A nanobody against a DUF3783 domain-containing protein

The target, a DUF3783 domain-containing protein from Eubacteriales, possibly one domain of it: MERLIYFAAGNPEKKERLSALAAGLNLRLMEVSPLLTGQTIGFLSGIDGFEERPLKPLETPPVLREEALIFSGLTRERLDEVLRALREGGIYISLKAIVTPHNVNWTLAQLCRELEEERSQMQRMQEERK

The starting nanobody, numbered sequentially rather than by an antibody scheme: QVQLQESGGGLVQAGESLRLSCAASGGTISDYNMGWFRQAPGKEREFVASIISLDDSTYAMDFVKGRFTISRDNSKNTLYLQMNSLKPEDTAVYYCAADQRLLGYSRPRSYAYWGQGTQVTVSS

Predicted starting complex, target first:
């Protein structure tokens, strides 16, 4: 099933704009609370066989500092439609990914850390080449 | 498992152009973030350019920006690197690579699938 998975990192105005965008495209928007940053992408996507992981006593979910937008179950055509709407609406979200067989078992926090590391490694490669 | 085969390398004069191809089999190229890397004699393999599966956005290192263009043709399941205004410093073995992880401009250690490479030699 098509859905957008959004972690706001404390930006409620952008959440409202994304909700309107999703509604206009007949897409489900799932906002991820800070309490759910340790859940798998498969669970957040609503994929059968992925269950919620309960927190252990005194466990705190990973703290994420950047917003993220994850695309689940979209065809290429639908993904292009959403990306165009984001550009036309002026909605910039730095961490974006699609759900894949590779990342479906990762937690949201794990996915976000990998996205940040890839971005940082690219910046370092440019700097080292200079 | 995707398999990658580069072609189109050769010997060219400085200032000329060359187009490298990377044919994929055993997988659909649009499902992968794809990249080009190169390795000159005695140097470590370095990242050149990438195209990501998310939105086909591209990224190229500054040392080739404006001269090299990465693209793909999904109908032929083939990735390309158009290399213009070639310089002797571009002499290297060029590799295509594929990954399904995230952004598609990861370091060589992050790419799961590699071609065998094609030699590009640029003479003065």
């Amino acid at each position: 099933m098509e859905r957008l998975i959004y972690f706001a990192a404390g930006n409620p105005e952008k959440k409202e704009r994304l909700s309107a965008l999703a509604a206009g495209l007949n897409l489900r928007l799932m906002e991820v609370s800070p309490l759910l940053t340790g859940q798998t992408i498969g669970f957040l996507s609503g994929i059968d066989g992925f269950e919620e992981r309960p927190l252990k006593p005194l466990e705190t979910p990973p703290v994420l500092r950047e917003e993220a937008l994850i695309f689940s179950g979209l065809t290429r055509e639908r993904l292009d439609e959403v990306l165009r709407a984001l550009r036309e609406g002026g909605i910039y979200i730095s961490l974006k990914a699609i759900v894949t067989p590779h990342n479906v078992n990762w937690t949201l926090a794990q996915l976000c850390r990998e996205l940040e590391e890839e971005r940082s490694q690219m910046q370092r490669m440019q700097e080292e080449r200079k | 498992q995707v398999q990658l085969q580069e072609s189109g390398g050769g010997l060219v004069q400085a200032g000329e152009s060359l187009r490298l191809s990377c044919a994929a089999s055993g997988g659909t190229i649009s499902d992968y973030n794809m990249g080009w890397f190169r390795q000159a004699p005695g140097k470590e393999r370095e990242f050149v350019a990438s195209i990501i599966s998310l939105d086909d956005s591209t990224y190229a290192m500054d040392f080739v920006k404006g001269r090299f263009t990465i693209s793909r043709d999904n109908s032929k399941n083939t990735l390309y690197l158009q290399m213009n205004s070639l310089k002797p410093e571009d002499t290297a073995v060029y590799y295509c690579a594929a990954d399904q992880r995230l952004l598609g401009y990861s370091r060589p250690r992050s790419y799961a699938y590699w071609g065998q490479g094609t030699q590009v030699t640029v003479s003065s």

The site centres on a helical stretch of the target, acidic at Glu114 and Glu118, hydrophobic at Met122 and Met125, and basic at Arg129. The binder covers it with CDR3 and framework residues, while CDR2 reaches the target's Phe71, Arg76 and Leu79. All structures and changes in binding described here come from computation, not laboratory measurement.

Carrying S53R in CDR2, the binder is predicted to bind worse than the running best, here the starting design. Ser53 makes a backbone hydrogen bond to the target's Arg76. The variant has no reliable pose, so contacts cannot explain the loss, and the swap is dropped.

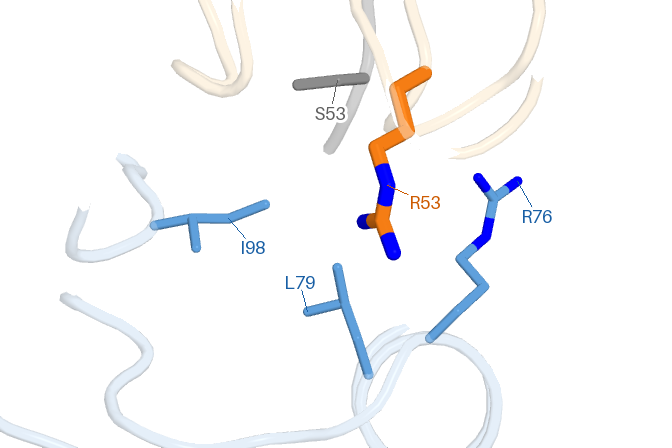
S53R near the target's Arg76, Leu79 and Ile98, with the old side chain gray, the new one orange and target residues blue. Dashes in these pictures mark polar contacts in a single prediction; some don't hold up in repeat predictions, and the text doesn't count them.

The short version for S53R with L102G in CDR3: better predicted binding. Arg53 keeps the backbone bond to the target's Arg76 and rests against its Ile98, which the binder's Leu54 now also reaches. Gly102 gives up leucine's contacts with the target's Leu111 and Leu115. Since S53R alone loses ground, L102G makes the difference, perhaps by letting the loop settle differently. Both swaps are kept.

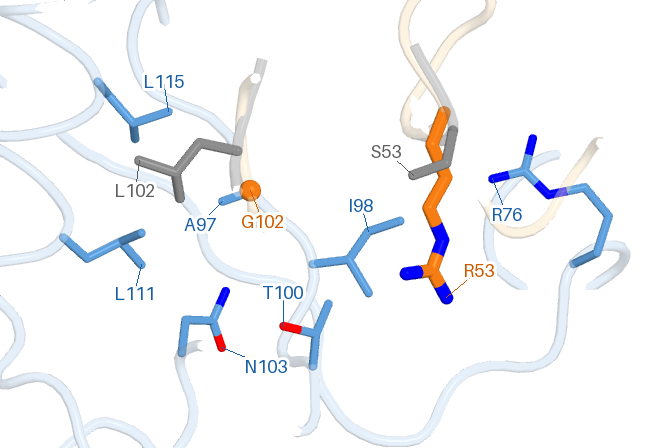
L102G and S53R, with the target's Arg76, Ile98, Leu111 and Leu115.

The Q100D variant is predicted to associate with the target more readily than the running best. In CDR3, Gln100 makes a backbone hydrogen bond to the target's Thr100 and lies against its His102, whereas the shorter aspartate only grazes them in this model. The contacts do not account for the gain, but Asp100 is carried forward.

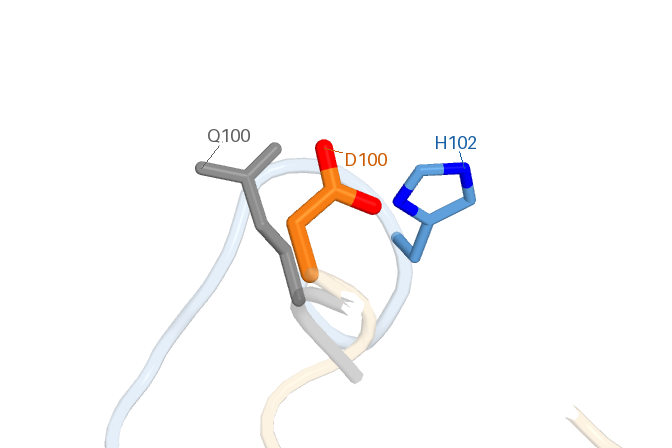
Q100D beside the target's His102.

With Y59F in CDR2 and D99S in CDR3, the binder is expected to bind better than the running best. Tyr59 only brushes the target's Met122, while phenylalanine, lacking the hydroxyl, sits against that hydrophobic side chain. Position 99 has no lasting target contact before or after, though serine removes a charge from a loop facing glutamates. Either swap could be responsible, and both stay.

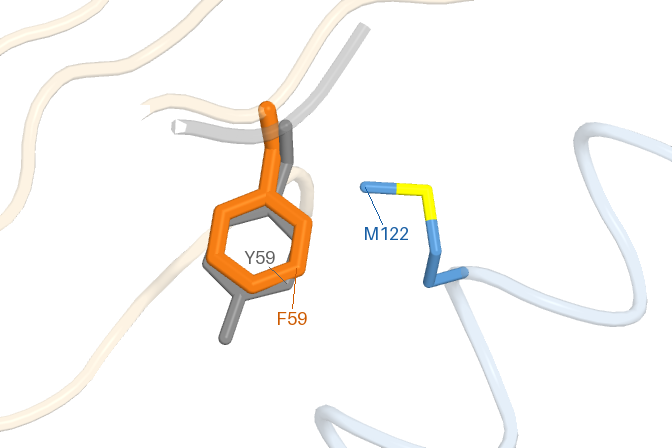
Y59F beside the target's Met122.

For L54R with G102H, the prediction is much weaker binding. Leu54 in CDR2 nestles among the target's Phe71, Leu79, Leu83, Lys96 and Ile98, a largely hydrophobic patch that would poorly accommodate a charge. Histidine adds bulk where Gly102 skims the target's Ala97, Ile98, Thr100 and Asn103. No dependable pose emerges, the blame cannot be divided, and neither swap is kept.

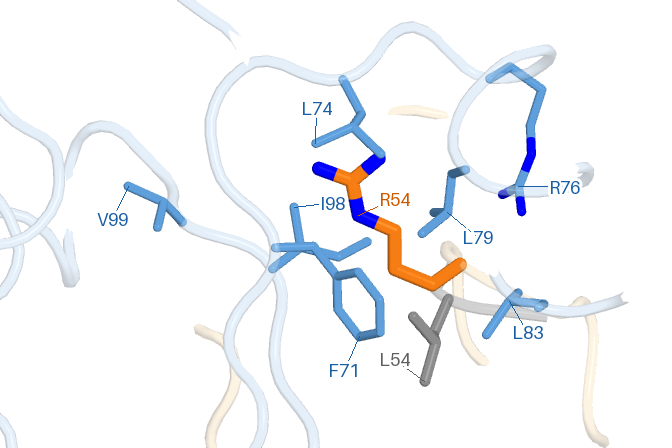
L54R laid onto the earlier design's pose, with the target's Phe71, Arg76, Leu79, Leu83 and Ile98.

The variant with L54Y and D55G, both in CDR2, is modelled as associating far less readily than the running best. Tyr54 still touches the target's Leu79, Leu83 and Ile98 but loses Phe71 and Lys96, and the backbone bonds from binder positions 53 and 54 to the target's Arg76 disappear. Gly55, replacing an aspartate with little contact, gains a backbone bond to the target's Asp80. The larger ring or the more flexible backbone may displace the loop, and both swaps are discarded.

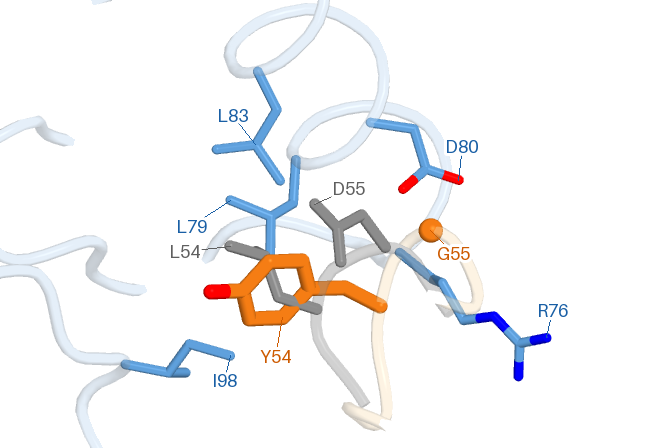
L54Y and D55G, the old binder laid onto the new pose, with the target's Arg76, Leu79, Asp80, Leu83 and Ile98.

Carrying D100Q, the binder is predicted to bind far worse than the running best. As now modelled, Asp100 has a backbone bond to the target's Thr100 and lies against its His102, and glutamine does the same. What changes is farther along CDR3, where Arg107 and Ser110 lose contacts with the target's Glu118. Aspartate, now favored in both directions, may help shape the loop, and it stays.

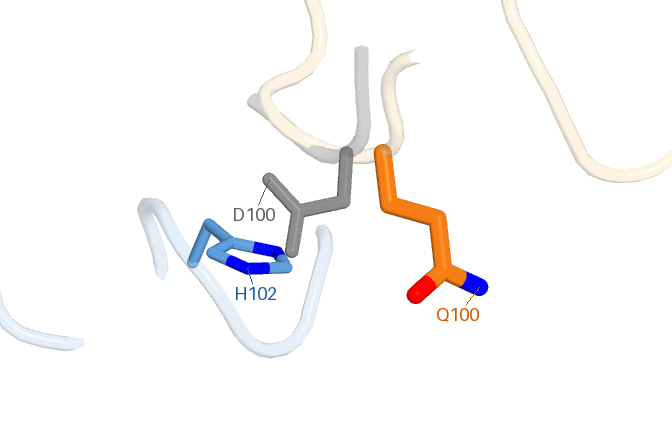
D100Q beside the target's His102.

In short, for G102K with R107Y in CDR3: much worse predicted binding. Arg107 forms salt bridges with the target's Glu114 and Glu118, which tyrosine cannot replace, although it still touches Glu118 and Gln121. Lys102 gains contacts with the target's Thr100, His102, Asn103 and Trp106, but the binder's Asp100 and Arg101 lose backbone bonds there. Lost charge pairing and a crowded loop are both plausible causes, and the pair is set aside.

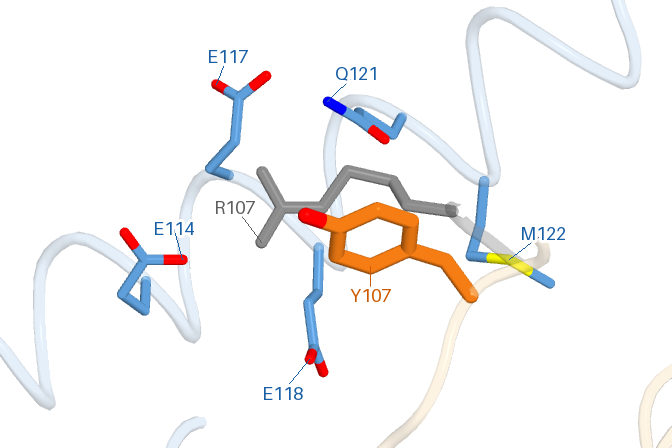
R107Y with the target's Glu114, Glu117, Glu118 and Gln121.

The R101K variant is predicted to associate about as readily as the running best. Lysine, like arginine at this CDR3 position, lies along the target's His102 and Trp106 and makes a backbone bond to its Asn103. Either long, basic side chain appears to serve, and Arg101 remains.

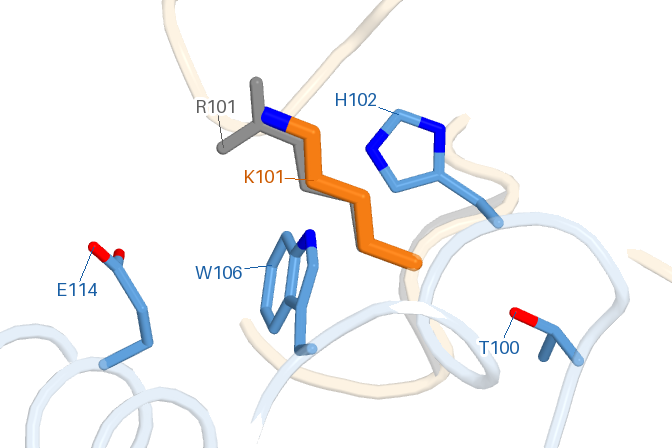
R101K with the target's Thr100, His102, Trp106 and Glu114.

With G102P, the binder is expected to bind far worse than the running best. Proline touches the target's His102, Asn103 and Trp106, making more contact than glycine does. However, the binder's Asp100 loses its backbone bond to the target's Thr100, and Leu54 slips off the target's Leu83 and Ile98. The ring may demand room or a backbone shape that this site cannot offer, so glycine is retained.

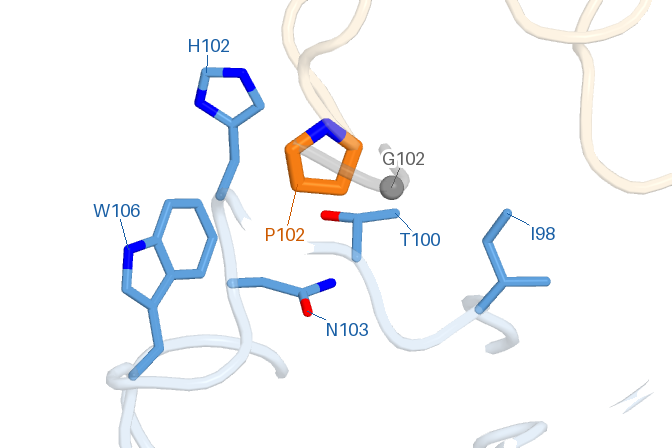
G102P with the target's Ile98, Thr100, His102, Asn103 and Trp106.

The short version for G102W: much weaker predicted binding. The largest side chain replaces a glycine lying close to the target's Ala97, Ile98, Thr100 and Asn103, and no trustworthy pose results. A lack of space would fit every residue tried here, and the swap is dropped.

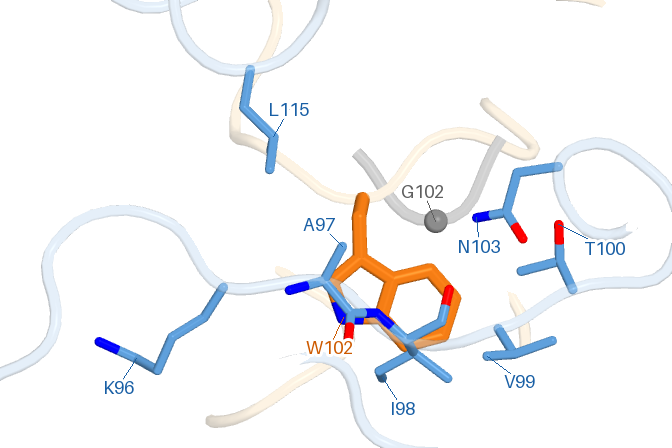
G102W laid onto the earlier design's pose, with the target's Ala97, Ile98, Thr100 and Asn103.

The variant with D55N in CDR2 and L103F in CDR3 is computed to associate less readily than the running best. Asn55, like aspartate, hardly meets the target's Arg76 and Leu83. Phe103 keeps leucine's contacts with the target's Trp106, Glu114 and Leu115 and adds Ala97 and Leu111, while the binder's Arg101 and Arg107 gain salt bridges. These richer contacts leave the loss unexplained, and neither swap is adopted.

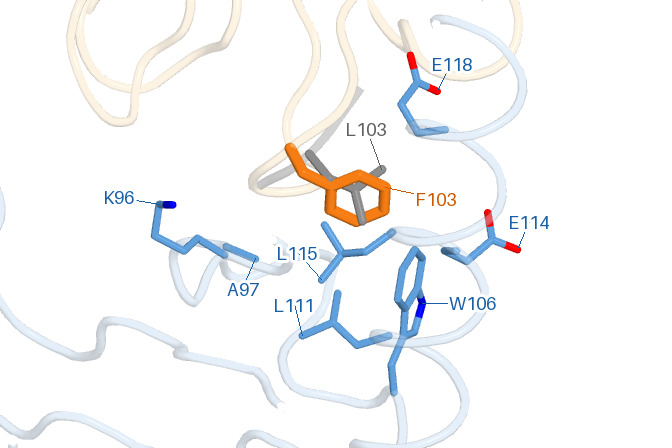
L103F with the target's Ala97, Trp106, Leu111, Glu114 and Leu115.

Carrying R53F and R101N, the binder is predicted to bind far worse than the running best. Phe53 preserves arginine's contacts and also leans on the target's Arg76, but neighbouring Leu54 loses the target's Ile98. Asn101 holds on to the target's Asn103 and Trp106 but no longer covers its His102. Both swaps remove a positive charge, and either may matter, so both arginines stay.

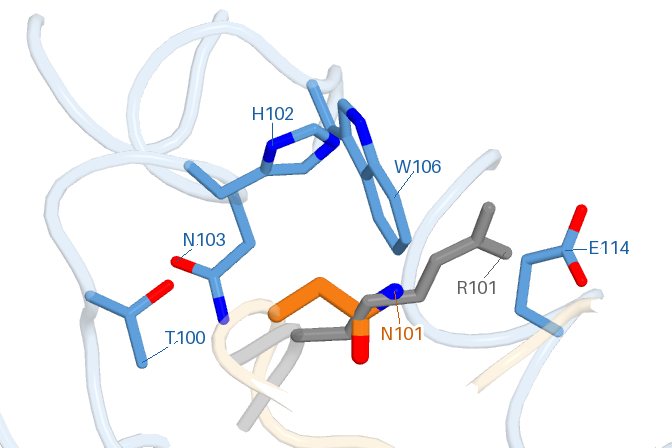
R101N with the target's His102, Asn103, Trp106 and Glu114.

For G104E in CDR3, the prediction is better binding. Gly104 only grazes the target's Glu118. Glutamate instead engages the target's Lys96, in a strand, through a salt bridge, close packing and hydrogen bonding that includes a backbone-to-backbone link. This new anchor probably outweighs the backbone bonds that the binder's Tyr105 and Ser106 lose to the target's Glu118. The swap is carried forward.

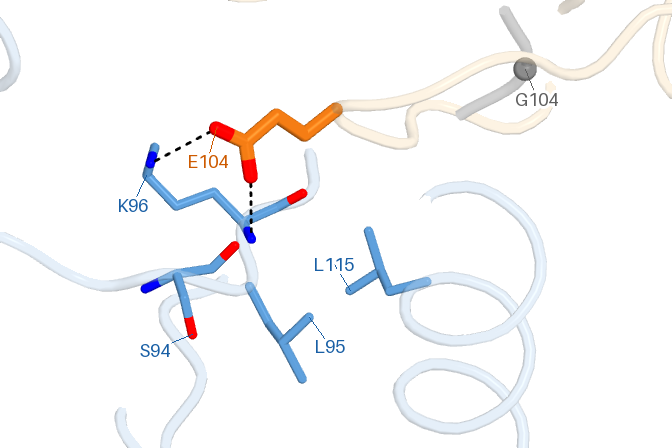
G104E, the old binder laid onto the new pose, with the target's Ser94, Leu95, Lys96 and Leu115.

The S106R variant is predicted to associate far less readily than the running best. Ser106 in CDR3 has only glancing contact with the target's Glu118 and Met122. Arginine settles against Met122 without forming a salt bridge, and the binder's Arg107 loses its backbone bond to the target's Glu118. The added bulk may push the loop out of position, and serine is kept.

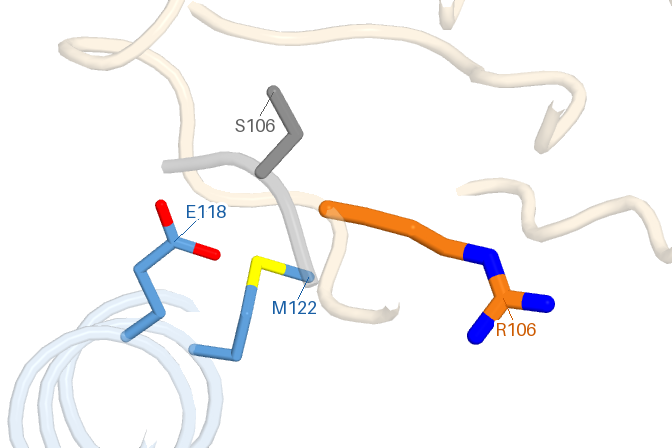
S106R with the target's Glu118 and Met122.

The overall best design carries S53R, Y59F, D99S, Q100D, L102G and G104E. It has a confidently modelled interface and is predicted to bind far better than the starting design.

Its sequence: QVQLQESGGGLVQAGESLRLSCAASGGTISDYNMGWFRQAPGKEREFVASIIRLDDSTFAMDFVKGRFTISRDNSKNTLYLQMNSLKPEDTAVYYCAASDRGLEYSRPRSYAYWGQGTQVTVSS

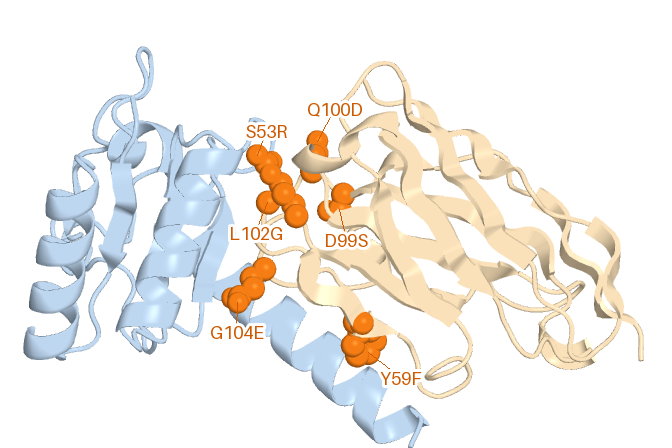
The whole final complex, with the target pale blue, the binder pale orange and side chains that differ from the start as orange spheres.

The predictions favor a CDR3 that matches the target's charges locally: Glu104 against the target's Lys96, and Arg107 and a long basic residue at 101 towards its acidic Glu114, Glu117 and Glu118. They prefer aspartate to glutamine at binder position 100, and glycine at 102, whose backbone pairs with the target's Ile98 in the final model. Hydrophobic contact comes from Leu54 in the patch around the target's Phe71 and Leu79, Leu103 against its Trp106 and Leu115, and Phe47, Phe59 and Met61 along its Met122 and Met125. The framework's Glu46, never varied, pairs with the target's Arg129.

The clearest things to avoid, by these predictions, are a larger residue at binder position 102, glutamine at 100 and arginine at 106. Replacing Leu54, Leu103 or Arg107, or removing the charge at 101, also looks unfavorable, though each was tried only alongside another swap. Added contact alone is a poor guide here, since several variants touch more of the target at the swapped position yet are predicted to bind worse.